# A nanobody against a PqqD family protein

The site on this PqqD family protein, from Bacteria division WOR-3, mixes leucines and aromatic rings with charged side chains, across helices and their neighbouring loops. A nanobody here has to bury nonpolar surface while finding partners for the polar groups it covers. All structures and binding effects below came from a model's predictions, and none was measured.

Target sequence: MENPLPQILAKDPRYKSEAYVFVHDALGYTWQRLEQRRHVTGRELLEGIKDLALKRYGQMAHAVLRSWGVRTTDDFGNLVFNLVDAGLLSKTEEDRIEDFHAVYDFDDAFVGSYDIGDSSRTE

Starting nanobody: QVQLQESGGGLVQAGGSLRLSCAASGNDLSLYAMGWYRQAPGKEREFVAGIFSGGYTVYADSVKGRFTISRDNAKNTVYLQMNSLKPEDTAVYYCAVEGFGLFGYDEKYSYWGQGTQVTVSS

Structure prediction before any mutation:
């Protein structure tokens, strides 16, 4: 079975395959949480990404994302639009990559709470 | 061009189980969301279950806990394990490639199979 991901990675070597798979799951995670199943906004997706990353990776979320080449919310925009360009996702006319610009700081979202050892967090 | 072939439907007694399969050909679908929908006589087609590329699964409330969606990317195949079947599960079940846009579902990018009949007798 051929996977279209090698073509994406060849065109944009900034990110590992794991980042694309994660963002796709985060779309499903975000979509499921909407009161009505509709198009997810870029801001909603970014909040779902934050929530899913913390749920899956806990205190290591920032480090895991960095290992994939993802350091900012702008990087998530690049991942999403690379999937759109490859025909794996579609967008509306209102969807812009600028919606992902500087929406939150990874240090505040992930690493800022790492050093307290909060046992209420999932790993 | 994507082609989807459902199989595994049939007649089953209430409380029984069935496993539906959806074999895809034409494209590698491992990075697409795949789903199952159903349509009972006189009703609109409704979402049943979906699975995303990393394995995240979503379910309609009416089937949660009884149905399990899974995929085998090596075979380009999606499955629906249906347990504890009820007469209200009677419907034609359709496999679909989900046309998810950047911001959610977009039907113009969805592809559908021909459907397989599931009948649950009381």
């Amino acid at each position: 079975m051929e996977n279209p991901l090698p073509q994406i990675l060849a065109k944009d070597p900034r990110y590992k395959s794991e980042a694309y798979v994660f963002v796709h799951d985060a779309l499903g995670y975000t979509w499921q949480r909407l009161e009505q199943r509709r198009h997810v906004t870029g801001r909603e997706l970014l909040e779902g990404i934050k929530d899913l990353a913390l749920k899956r990776y806990g205190q290591m979320a920032h480090a895991v994302l960095r290992s994939w080449g993802v350091r900012t919310t702008d990087d998530f925009g690049n991942l999403v639009f690379n999937l759109v360009d490859a025909g794996l996702l579609s967008k509306t006319e209102e969807d812009r990559i600028e919606d992902f610009h500087a929406v939150y700081d990874f240090d505040d979202a992930f690493v800022g709470s790492y050093d307290i050892g909060d046992s209420s967090r999932t790993e | 061009q994507v082609q989807l072939q459902e199989s595994g439907g049939g007649l089953v007694q209430a409380g029984g189980s069935l496993r539906l399969s959806c074999a895809a050909s034409g494209n590698d679908l491992s990075l697409y969301a795949m789903g199952w929908y159903r349509q009972a006589p006189g009703k609109e087609r409704e979402f049943v279950a979906g699975i995303f590329s990393g394995g995240y699964t979503v379910y309609a409330d009416s089937v949660k806990g009884r149905f399990t969606i899974s995929r085998d990317n090596a075979k380009n195949t999606v499955y629906l394990q249906m347990n504890s079947l009820k007469p209200e599960d009677t419907a034609v079940y359709y496999c679909a490639v989900e046309g998810f846009g950047l911001f959610g579902y977009d039907e113009k990018y969805s592809y559908w199979g021909q459907g397989t009949q599931v009948t649950v007798s009381s």

Numbering runs sequentially along each chain, without an antibody scheme. Changes always refer to the nanobody, and the starting design served as the first lead.

## CDR2 and CDR3 across the site

The first candidate was S53D+F103Q+G104D. S53 had hydrogen-bonded to target H24, F103 had lain along target H39 to G42 and against D95, and G104 had bonded to H39 through its backbone. It ranked far lower, with no reliable pose. Added negative charge or the missing ring could have been responsible.

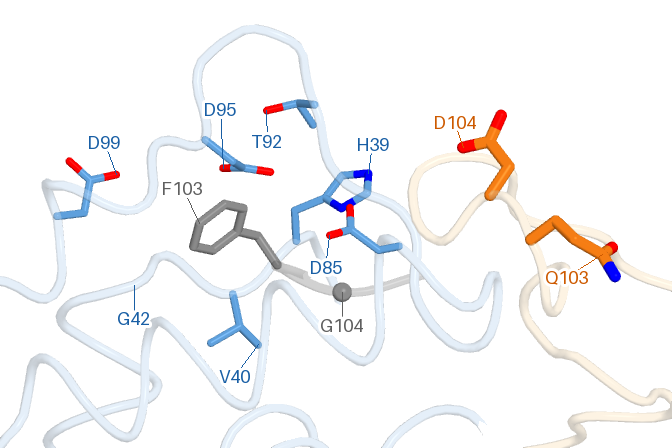
F103Q+G104D overlaid on the earlier pose near target H39, V40 and D95, with old side chains gray, new ones orange and target residues blue. Here and below, any dashes link polar atoms that lie close in one sampled model; the text goes by what most predictions agree on, which may be fewer bonds.

S53A+G99R altered the same serine and a glycine with no stable target contact. The pair was predicted to be helpful, and it became the current lead. A53 kept the packing and backbone bond to target H24, suggesting that the hydroxyl was dispensable. R99 bonded to the backbone of target G87, while binder L31 gained a backbone bond to H24 and left P4. Neither change could be credited alone.

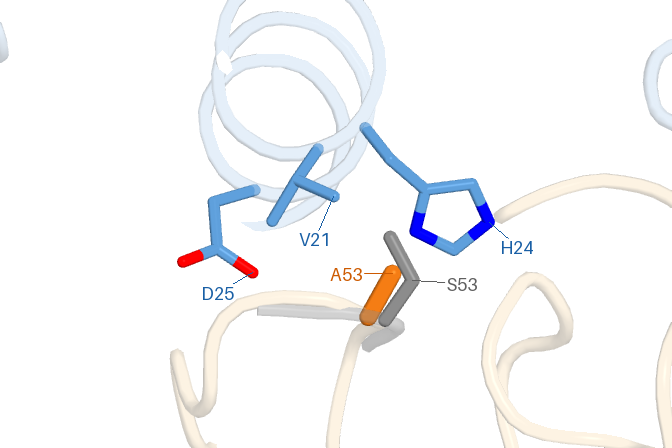
S53A beside target V21, H24 and D25.

In G54E+F100Y, the glycine had made a backbone bond to target D25 and the phenylalanine had rested on target L27. The predicted loss was large, and the model found no convincing placement. Glutamate may have crowded or repelled D25, though the new hydroxyl could also have mattered.

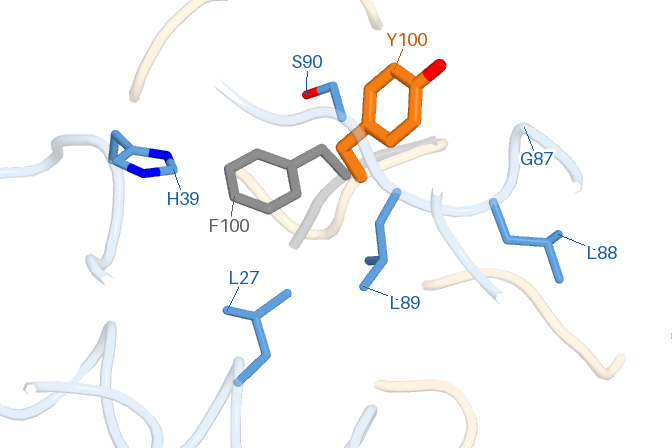
F100Y overlaid on the earlier pose near target L27, L88 and L89.

Y56H+L102M replaced a tyrosine that packed on target D25, G28 and Y29, and a leucine that grazed target W31, H39 and V40. By the score it was far inferior. The pose shifted, yet H56 retained the tyrosine's contacts and added a hydrogen bond to target Q32, while M102 brushed L27 and L89. These contacts did not explain the loss.

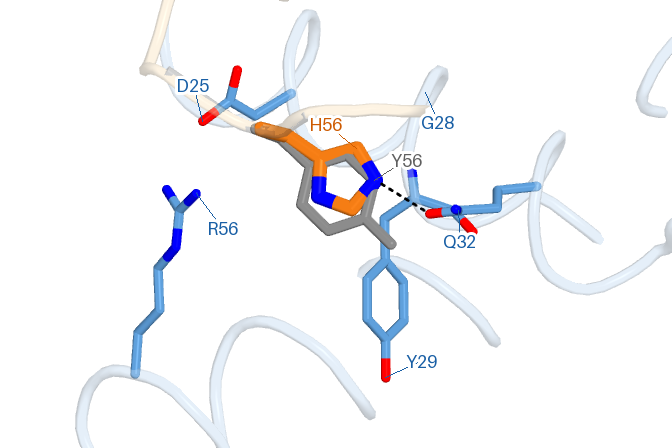
Y56H near target D25, G28, Y29 and Q32.

## The H24–D25 helix and nearby leucines

Next came L31F+Y56N. L31 had sat against target L5 and L88, and Y56 along the helix at target D25. This candidate ranked far below the current lead and lacked a trustworthy pose. Asparagine offers less packing surface than tyrosine, but its effect could not be separated from that of F31.

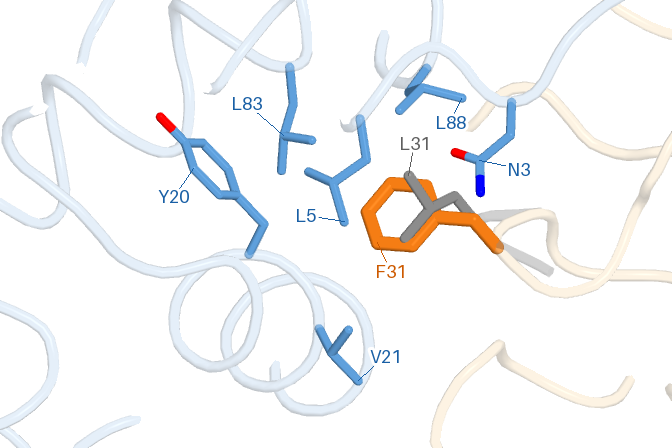
L31F among target L5, Y20, V21, L83 and L88.

G54I+G55D put side chains on adjacent glycines whose backbones both bonded to target D25. It was predicted to be very harmful. No dependable complex emerged, perhaps because this turn needed glycine's small size and conformational freedom.

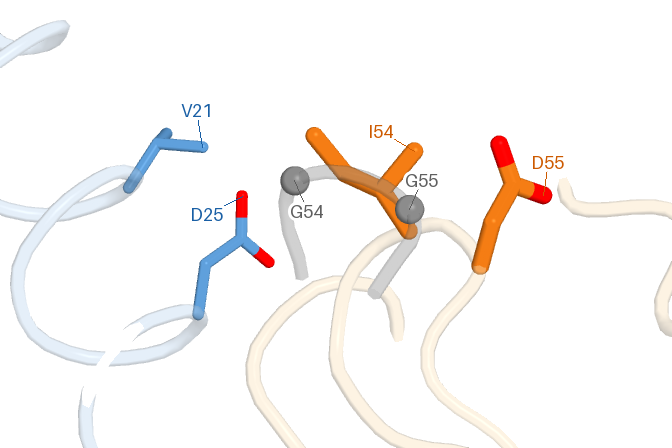
G54I+G55D beside target V21 and D25.

L31N+F100L+F103P changed the leucine on target L5 and L88, the ring on target L27, and F103, which had no lasting contact in the current lead. A large predicted loss followed, with the placement uncertain. Reduced nonpolar packing or a proline-constrained CDR3 could each account for it.

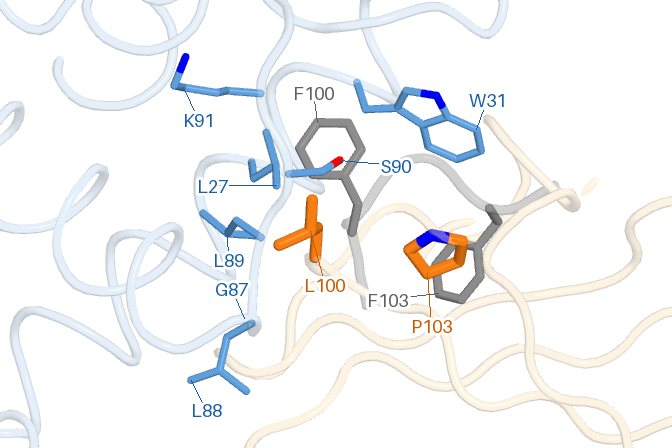
F100L+F103P overlaid on the earlier pose near target L27, W31 and L89.

## The flanks of CDR2 and the CDR3 loop

Y59E+L102P involved two lightly engaged residues: Y59 skimmed target Q32, and L102 skimmed target W31, H39 and V40. The pair was predicted to be harmless but no better, so it was not kept. E59 formed a backbone bond to target R37, and P102 packed on target L89. Both positions seemed tolerant, although opposing effects might have cancelled.

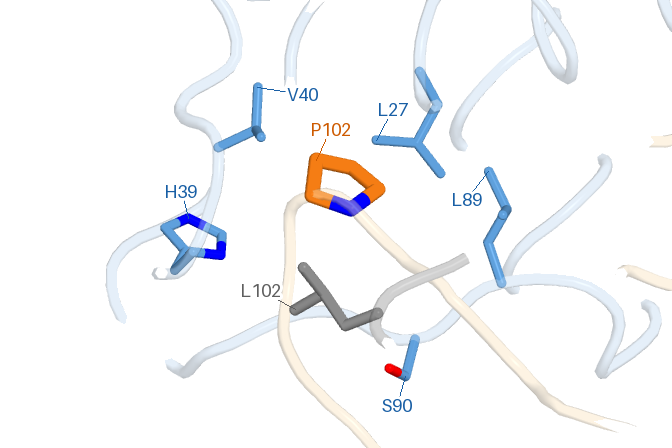
L102P near target L27, L89 and S90, with the earlier binder overlaid on the new pose.

A53S+G55E restored the serine where alanine met target H24, and replaced a glycine bonded to target D25. It ranked much lower. S53 regained its extra hydrogen bond, but E55 made only glancing contact with D25, and binder L31 lost its bond to H24. Since serine had been accommodated in the starting design, G55E was the likelier cause.

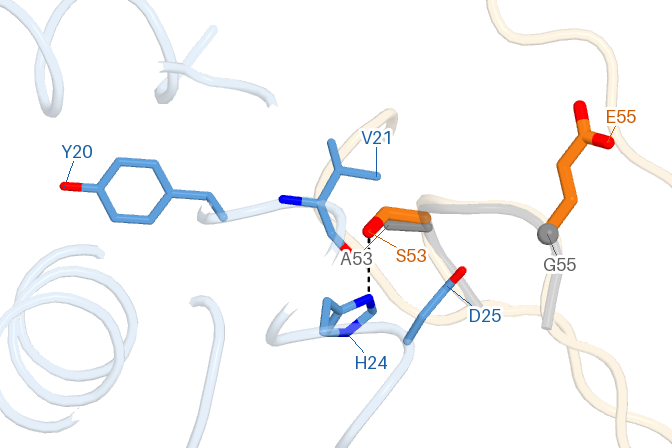
A53S+G55E beside target V21, H24 and D25.

With A33V+G54R+R99S, the old residues had respectively brushed target H24, bonded to D25 and bonded to the backbone of G87. The result was far inferior by the score, and no pose was convincing. Crowding at 33 or 54 was plausible, as was the loss of arginine's reach at 99.

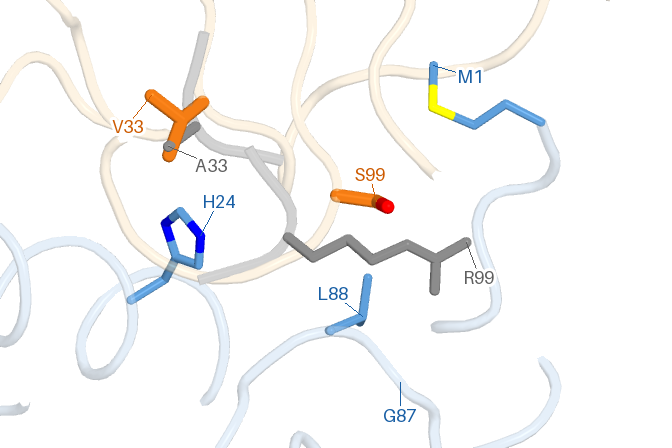
R99S+A33V near target M1, H24, G87 and L88.

G54R+G55F+Y59W enlarged both glycines at target D25 and the tyrosine that skimmed target Q32. The model predicted a large loss and could not settle the complex. Arginine's charge complements aspartate, but that probably could not compensate for bulk in a turn that bonded through its backbone.

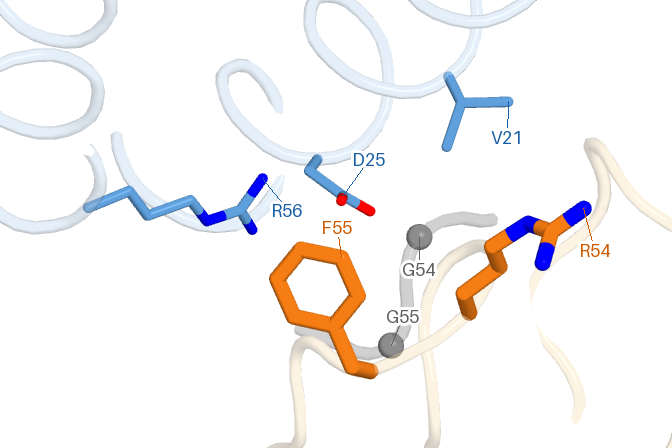
G54R+G55F near target V21, D25 and R56.

## The helix face and the target's N-terminus

L31Q+Y56H+F100Y changed residues packed, in turn, on target L5 and L88, on D25 to Y29, and on L27. It ranked far lower, without a credible pose. Each change made a packing side chain more polar, which may have made burial costlier.

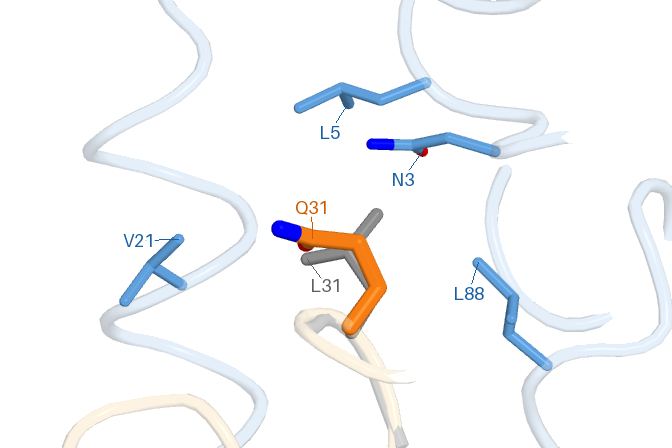
L31Q overlaid on the earlier pose near target N3, L5, V21 and L88.

Y56P+R99Y+F103L removed the tyrosine on the target helix, the arginine bonded to target G87, and a phenylalanine without a regular partner. This was predicted to be strongly harmful, and the pose was unresolved. Proline lacks both an aromatic face and a backbone NH, so it may have disrupted the grip on target D25.

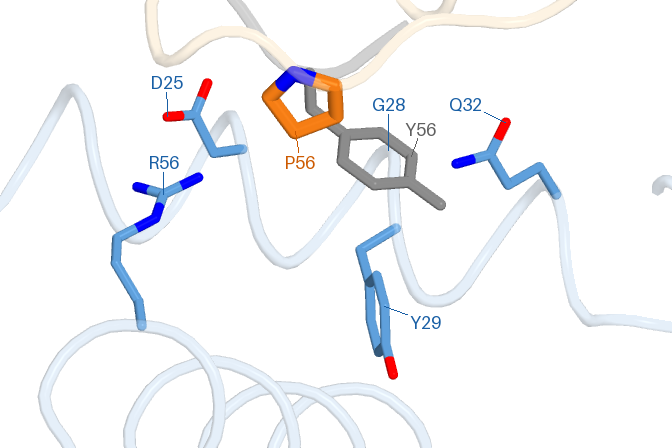
Y56P near target D25, G28, Y29 and Q32.

In N27E+Y56D+Y105I, N27 had packed on target M1, Y56 had covered target D25, G28 and Y29, and Y105 had just reached target H39. The candidate ranked far beneath the current lead, with no reliable placement. Trading the ring at 56 for an acid beside D25 was a plausible cause, though not an isolated one.

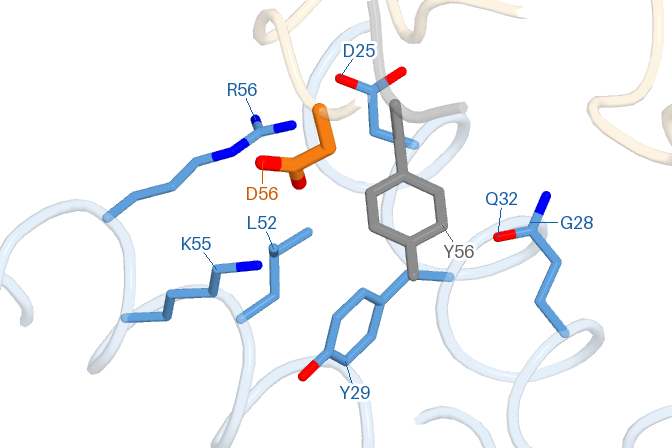
Y56D near target D25, Y29, K55 and R56.

L31F+V58I+Y109H changed the leucine on target L5 and L88, a valine on target W31 and Q32, and a tyrosine with no persistent contact. It was superior by the score and became the current lead. F31 packed against target L5, Y20, V21, H24, L83 and L88, while I58 kept valine's partners and H109 stayed unengaged. Binder L29, Y32 and Y105 gained packing on target M1, P4 and H39, respectively. Fuller filling of the hydrophobic pocket was the likeliest reason, though F31 was never tested alone. In hindsight, Y56N probably drove the loss in L31F+Y56N.

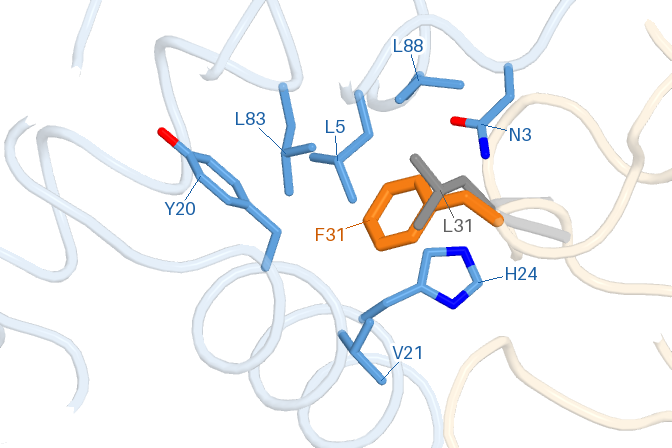
L31F among target L5, Y20, V21, H24, L83 and L88.

D28N+F103Q altered an aspartate that bonded to target N3 and a phenylalanine now resting on target W31. It ranked lower. N28 only grazed N3, while Q103 bonded to target S90 and packed along S90 to T92. Binder L102 gained backbone bonds to target V40 and S90, but binder L29 and V97 left target M1, and F100 left target L89. The new polar contacts apparently did not repay what was lost.

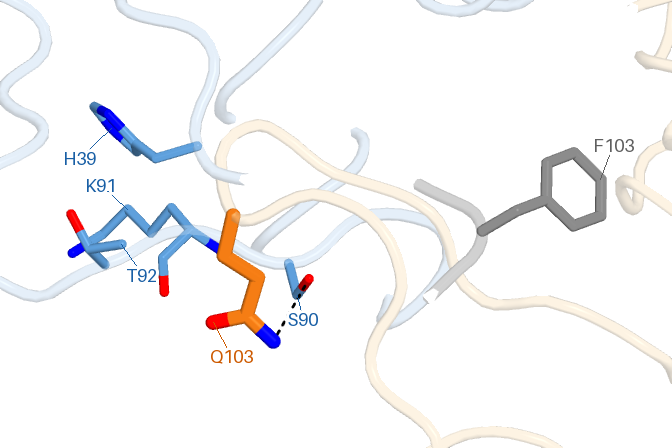
F103Q near target H39, S90, K91 and T92, with the earlier binder overlaid on the new pose.

## What the site asks of a binder

The best design carried L31F+S53A+V58I+G99R+Y109H. It ranked far above the start, and its interface was predicted with confidence.

Final nanobody: QVQLQESGGGLVQAGGSLRLSCAASGNDLSFYAMGWYRQAPGKEREFVAGIFAGGYTIYADSVKGRFTISRDNAKNTVYLQMNSLKPEDTAVYYCAVERFGLFGYDEKHSYWGQGTQVTVSS

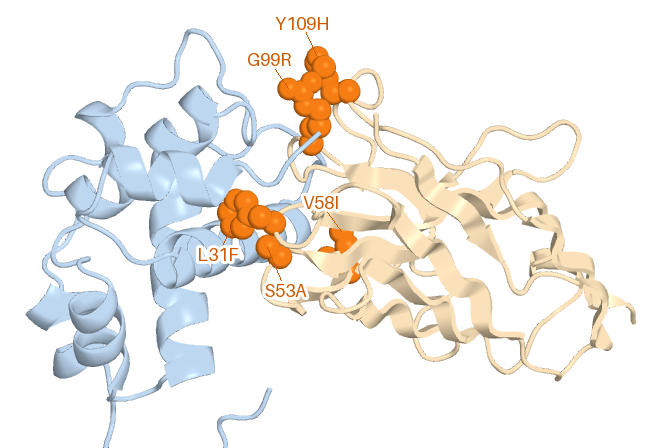
The final complex, with the target pale blue, the binder pale orange and side chains that differ from the start as orange spheres.

The predictions favored a large nonpolar side chain at binder position 31, with phenylalanine filling the pocket around target L5, Y20, L83 and L88. In CDR2 they favored a small A53 at target H24, G54 and G55 presenting backbone to D25, Y56 lying on the helix, and an aliphatic residue at 58 against W31 and Q32. Every candidate that replaced G54, G55 or Y56 ranked far lower, although each also carried other changes.

CDR3's modelled contacts varied between leads, ending with F100 on target L88 to S90, L102 on L27 and W31, and F103 on W31. R99 joined binder N27, L29 and Y32 around target M1, and binder D28 bonded to target N3. Positions 59 and 102 looked the most open to variation. The predictions argued against adding bulk or charge to the glycine turn, and against trading nonpolar packing for extra hydrogen bonds.